How does a small protein hold on to the edge of another protein's β-sheet? The edge offers backbone hydrogen bonds, but water can supply those too, so a binder must also fit the nonpolar and charged side chains around it. Our target is an ACT domain-containing protein from an unclassified Candidatus Omnitrophota bacterium.

Target sequence: MIKAVLERQLMISVNNDVGMLAAVTSVITSTGINLLANCAYAIDNKAAFMFVTDDNNAAKKLLESHNVGVQEEEVIILSIDNKPGVLRAVTDKIAEAGIDLTLMYGSVDPGAELARIVMVAKNNLDVMMLIKTELERS

Starting binder, 75 residues: DLEVKMIKGFSLKIKTKKERQEFLKEAGKLIDDVWESLFNDEDLKDVVPVEFLLPELPDGRVKVFAAKIKRKKEN

The predicted pose of the binder on its target:
């Protein structure tokens, strides 16, 4: 299976504080909100934490109640069979089409049938059209 | 509570569309190799899944890495 949908990602930017990202994650998960995907990276003294939840509105409100500013961004959620070669087929097609990916992250649970990948491109609709016309399997 | 069993990655500064296409192909292959290693390891019942990241950094650099991570058995 290869299937893509447009969704929203939450993003925070904080000073690169060792405990801050752990605290944010704990706040979100302690209320029963599930993290579907997340990614963190640091640039100089800043850290970006990006995540997708099963209730982004609740997660955003919760973080804002703790004085954490939250940005939202459109993302592509790619659902694929959890086996080698499937993601590579997608990234090869994106590369061949000359579409600029600016972000891609995800994780693979060994026991899961599907993997969830988050992608951002300079033009997300180009990726959506490529997947739906050339790769998507029902 | 987590232990990295394998990590592969690279970083490049790219300027052209051709370089960007080649980077994404090379990144896809790197990720796929780590993904495949997940299924070739008979002890993976307790392994945290492969993680990968492909951010565009402010200075025009791109980075890819993929890691196979094992969760410590503390259930």

The binder's second strand pairs with the target's edge from Thr102 to Val108, while its first helix lies against the target's helix around Leu87 to Glu96 and the nearby loops. Every structure here is computed, as is every verdict on whether binding rises, falls or holds; nothing is measured. Mutations are always in the binder, and each mutant is built from, and compared with, the best design so far.

## Arg20 and Leu24

We begin with Arg20→His and Leu24→Ala, which make binding far less likely, by the model. Both sit in the helix, where Arg20 forms a salt bridge with the target's Asp100 and Leu24 nestles among its Thr91, Ile94, Ala95 and Leu101. The mutant has no reliable placement; lost charge, lost bulk or both could explain it.

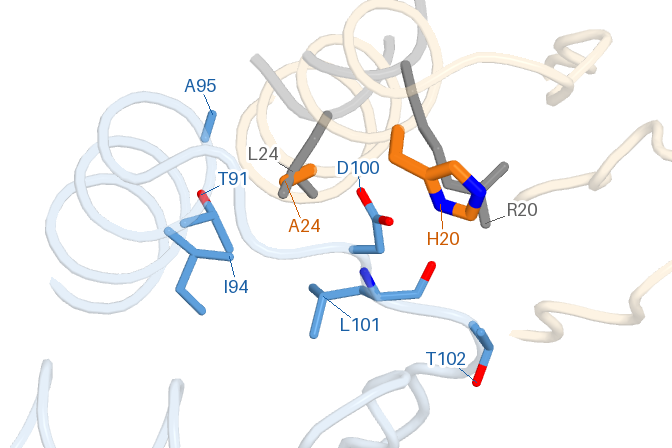
Arg20→His and Leu24→Ala near Thr91, Ile94, Ala95, Asp100 and Leu101, with old side chains gray, new ones orange and target residues blue. Here and below, any dashes link polar atoms that lie close in one sampled model; the discussion ignores those that don't recur across predictions.

## Val50 and Pro55

With Val50→Ile and Pro55→Ile in the pairing strand, the modelled interaction gets stronger. Ile50 keeps its backbone hydrogen bond to the target's Val108 and adds side-chain contact. Ile55 touches the target's Tyr41, as proline did, and also reaches Leu103. Isoleucine suits strands and nonpolar neighbors, so either could help. This becomes the best design so far.

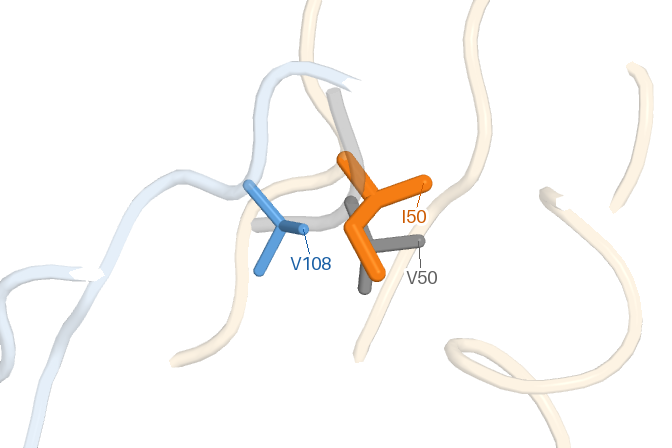
Val50→Ile beside the target's Val108.

## Gly28 and Trp35

Gly28→Leu with Trp35→Tyr leaves predicted binding about the same. In the helix, Leu28 rests against the target's Thr91, which glycine only grazed. Tyr35 preserves tryptophan's hydrogen bond to the target's Asn82 and contact with Leu87 and Val108, but covers less of that pocket. Gain and loss may cancel; neither mutation is kept.

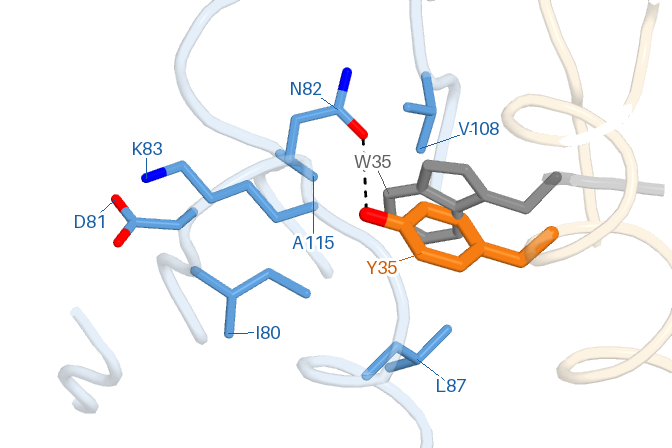
Trp35→Tyr among the target's Ile80, Asn82, Leu87 and Val108.

## Gly28 and Phe39

Next, Gly28→Asp and Phe39→Leu score far below the best design so far, with no dependable complex. Aspartate may crowd a charge against the target's Thr91, while leucine removes the helix's ring contact with the target's Asn82 and Pro84. We cannot separate the two.

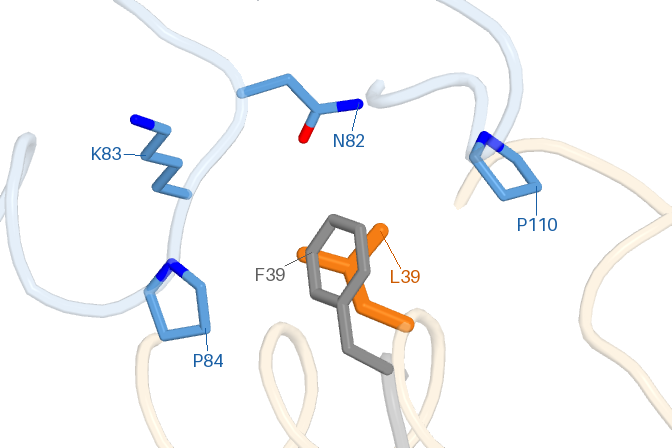
Phe39→Leu near the target's Asn82, Pro84 and Pro110.

## Asp32 and Leu57

Asp32→Leu plus Leu57→Asp is computed to be strongly unfavorable, and the model cannot settle on an arrangement. The helix's Asp32 hydrogen-bonds to the backbone of the target's Gly85, something a leucine side chain cannot do. On the strand, aspartate puts charge where Leu57 lay against the target's Tyr41.

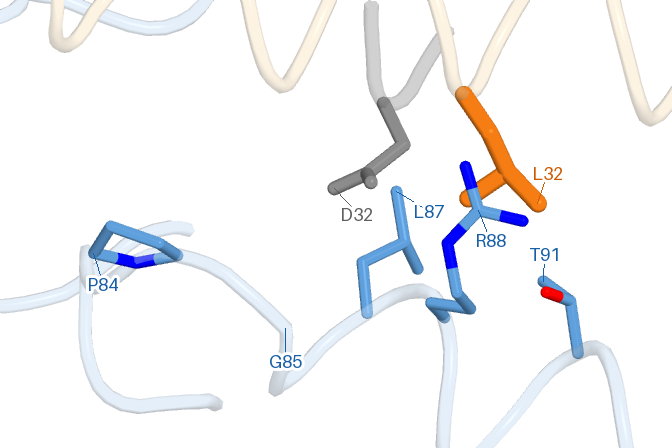
Asp32→Leu near the target's Gly85 and Arg88.

## Lys29 and Leu44

Lys29→Phe and Leu44→Asn make little difference to predicted binding and are set aside. In the helix, phenylalanine leans on the target's Arg88 just as lysine did. The loop residue Leu44 only brushed the target's Pro110, so asparagine, which makes no lasting contact, probably has little to lose.

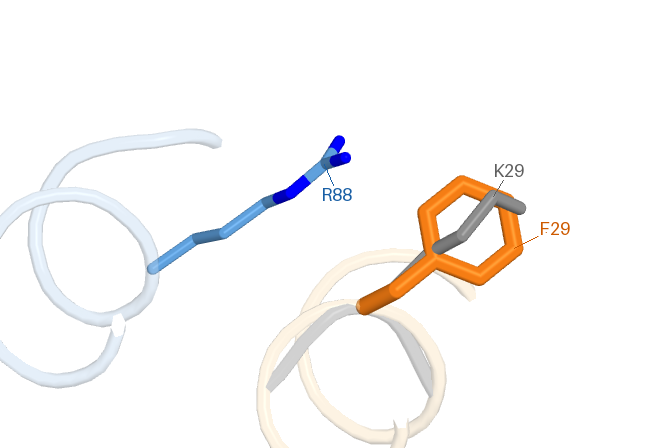
Lys29→Phe beside the target's Arg88.

## Phe52 and Leu54

After Phe52→Tyr and Leu54→Gln, the binder is predicted to bind far more weakly, without a trustworthy position. At the strand's center, Phe52 sits among the target's Leu87, Met104 and Ile117, and Leu54 lies against Met104. Both replacements bring polar groups into this oily patch, where shedding water is probably costly.

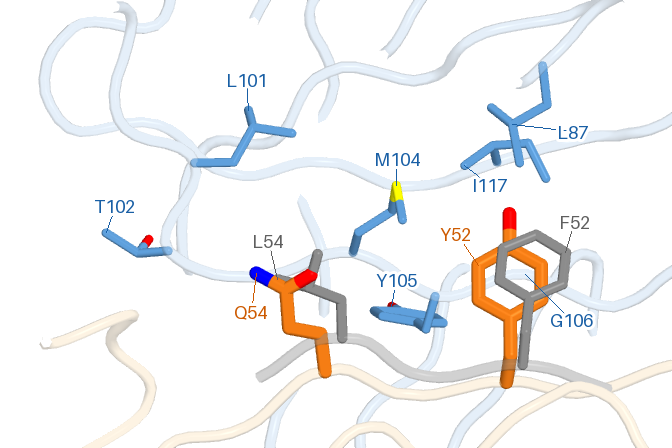
Phe52→Tyr and Leu54→Gln near the target's Leu87, Met104 and Ile117.

## Phe52 and Ile55

The modelled interaction gets weaker with Phe52→Trp and Ile55→Asn. Trp52 retains the backbone bond to the target's Gly106 but trades Leu87, Met104 and Ile117 for Ser107 and Val108, suggesting the larger ring does not fit. Asn55 hydrogen-bonds to the target's Tyr41 but loses Leu103.

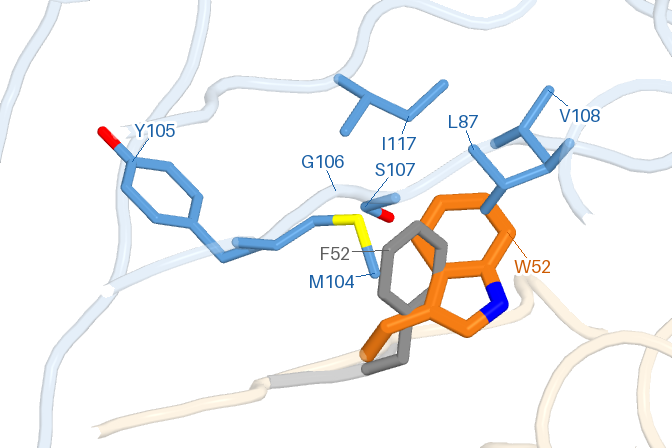
Phe52→Trp among the target's Leu87, Met104, Val108 and Ile117.

## Lys25 and Leu38

Two helix mutations, Lys25→Leu and Leu38→Thr, score level with the best design so far, which stands. Leu25 gives up a salt bridge to the target's Glu96 and touches Asp92 and Ala95. Thr38 keeps the target's Pro110 but lets go of Val108. Neither lost contact appears essential.

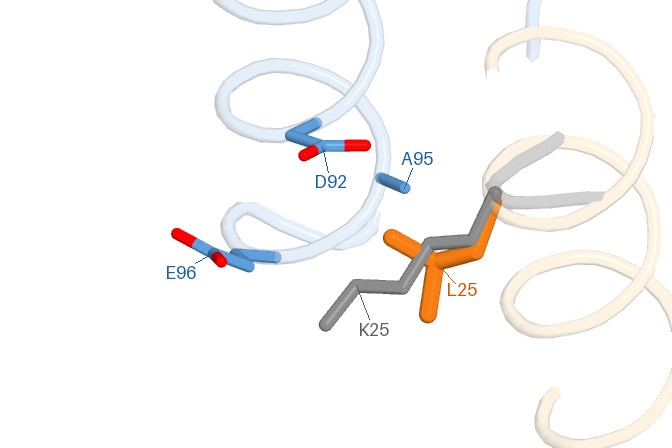
Lys25→Leu near the target's Asp92, Ala95 and Glu96.

## Lys29 and Leu53

With Lys29→Glu and Leu53→Ile, binding is about as likely as before, by the model. Glu29 gains a salt bridge to the target's Arg88. On the strand, Ile53 adds the target's Leu103 and Tyr105 to its existing neighbors, Cys39 and Tyr41. The contacts do not explain the lack of gain, and we keep neither mutation.

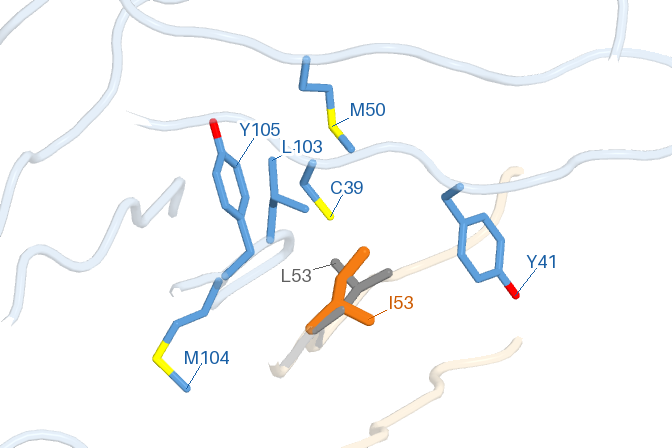
Leu53→Ile near the target's Cys39, Tyr41, Leu103 and Tyr105.

## Val47 and Glu56

Val47→Leu and Glu56→Phe are computed to be roughly neutral and are not retained. The loop's Leu47 just reaches the target's Pro110. Phe56 adds contact with the target's Leu101 and preserves the strand's bond to Thr102, which runs through the backbone and needs no particular side chain.

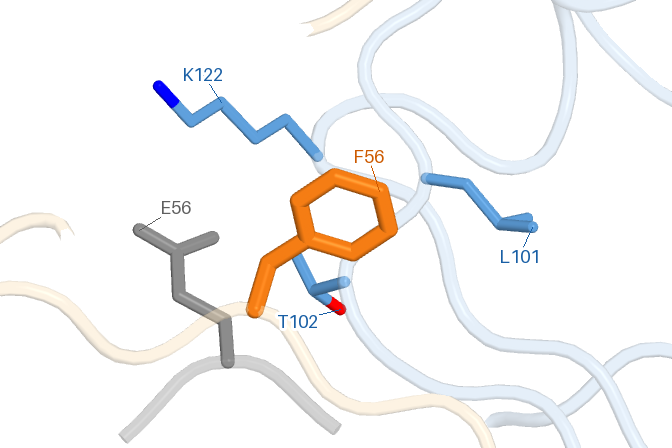
Glu56→Phe near the target's Leu101, Thr102 and Lys122.

## Arg20 and Trp35

The mutant carrying Arg20→Asn and Trp35→Phe is predicted to bind more weakly. Asn20 offers the target's Asp100 a neutral hydrogen bond in place of a salt bridge. Phe35 touches the target's Lys83 and Val108, but has no donor for Asn82. Either loss could matter.

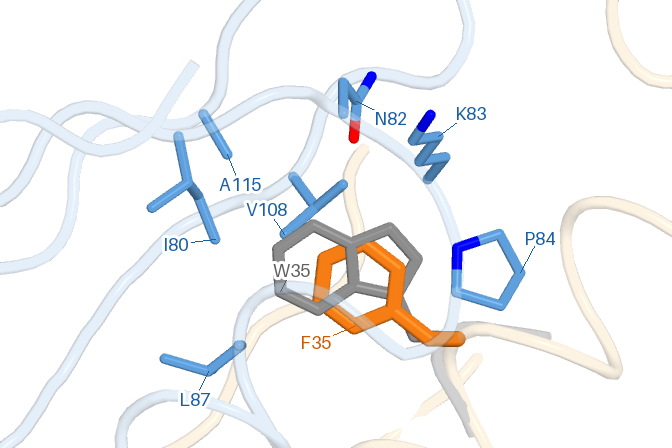
Trp35→Phe among the target's Asn82, Lys83, Leu87 and Val108.

## Trp35 and Ile55

Trp35→Glu together with Ile55→Thr is computed to be unfavorable. Glu35 touches the target's Pro84 and Val108 but loses Ile80, Leu87 and Ala115, and its charge seems ill suited to that pocket. Thr55, like asparagine before it, keeps the target's Tyr41 and misses Leu103.

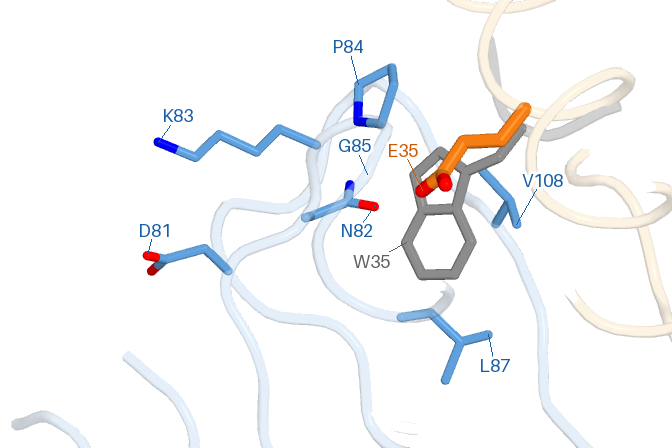
Trp35→Glu near the target's Pro84, Leu87 and Val108.

## Lys29 and Trp35

Lys29→Trp and Trp35→Val make binding much less likely, by the model, which finds no convincing complex. Position 29, beside the target's Arg88, has tolerated phenylalanine and glutamate, so suspicion falls on valine underfilling the pocket at the target's Leu87 and Val108. Still, Trp29 is not tested alone.

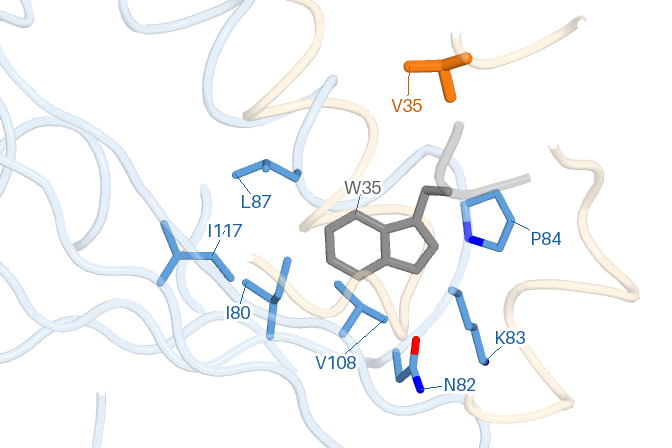
Trp35→Val laid onto the earlier design's pose, near the target's Ile80, Leu87 and Val108.

## Trp35 and Leu38

For Trp35→Phe with Leu38→Ala, predicted binding holds steady, and the best design so far stays. Phe35 contacts the target's Leu87 and Val108, while Ala38 hardly reaches Pro110. A smaller ring can apparently serve, which suggests, without proving, that Arg20→Asn was the costly partner earlier.

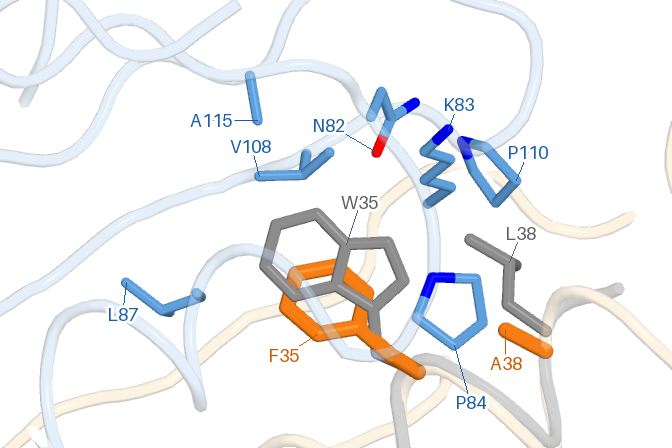
Trp35→Phe and Leu38→Ala near the target's Leu87, Val108 and Pro110.

## Leu38 and Pro49

Leu38→Met and Pro49→Gln score above the best design so far, and this mutant takes its place. Met38 keeps the target's Pro110 but loses Val108; Gln49, on the strand, touches the target's Asp109 as proline did. Elsewhere, the binder's Phe39 and Leu54 reach the target's Pro110 and Leu101, respectively. Removing proline may relax the strand, but the contacts offer no clear explanation.

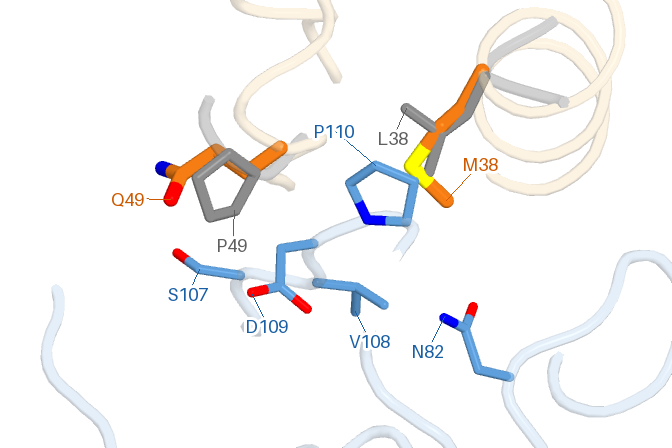
Pro49→Gln and Leu38→Met near the target's Val108, Asp109 and Pro110.

## Gly28 and Leu53

With Gly28→Leu and Leu53→Ile, the modelled interaction weakens, so both are dropped. Leu28 meets the target's Thr91 and Met104, while the binder's Leu24 loses the target's Thr91 and Ile94, hinting at a displaced helix. Ile53 exchanges the target's Tyr41 for Tyr105. Each mutation appeared earlier in a neutral pair, so context seems to matter.

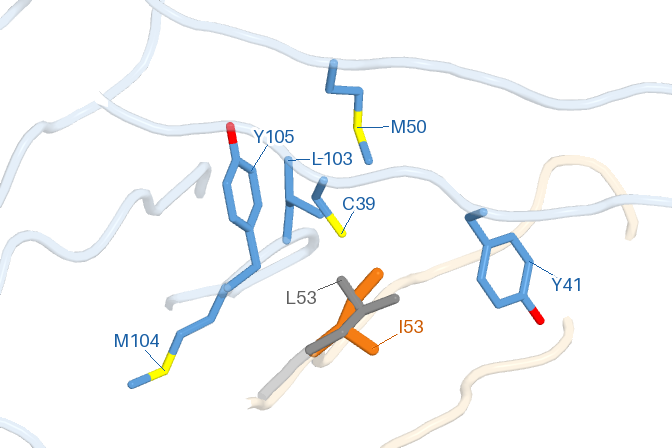
Leu53→Ile near the target's Cys39, Tyr41 and Tyr105.

## What this target wants

The best design overall carries Leu38→Met, Pro49→Gln, Val50→Ile and Pro55→Ile, and is predicted to bind much more tightly than the starting binder.

Final sequence: DLEVKMIKGFSLKIKTKKERQEFLKEAGKLIDDVWESMFNDEDLKDVVQIEFLLIELPDGRVKVFAAKIKRKKEN

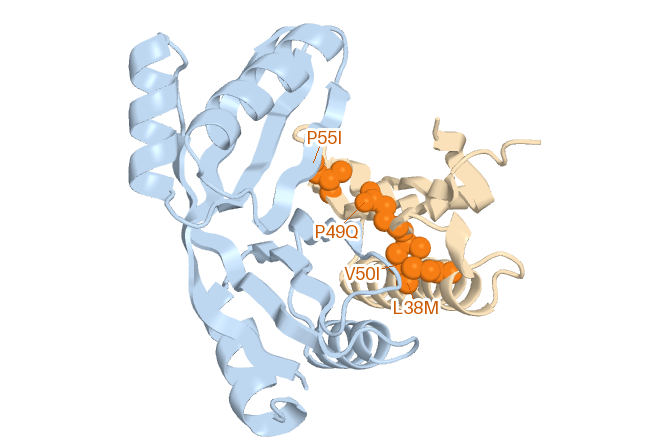
The final complex, target pale blue and binder pale orange, with side chains that differ from the start as orange spheres.

The predictions favor a strand whose backbone pairs with the target's edge through binder positions 50, 52, 54 and 56. Its side chains are best kept nonpolar at Ile50, Phe52, Leu54, Ile55 and Leu57, and both gains came with replacing a strand proline.

On the binder's helix, they favor Arg20 opposite the target's Asp100, Leu24 against the target's helix, Asp32 bonded to the target's Gly85, and aromatic rings at 35 and 39. Binder positions 25, 29, 38, 44 and 47 look more forgiving.

They disfavor polar groups at 52, 54, 55 and 57, a larger ring at 52, charge at 28, and small or charged residues at 35. Because mutations always came in pairs, each preference remains an inference.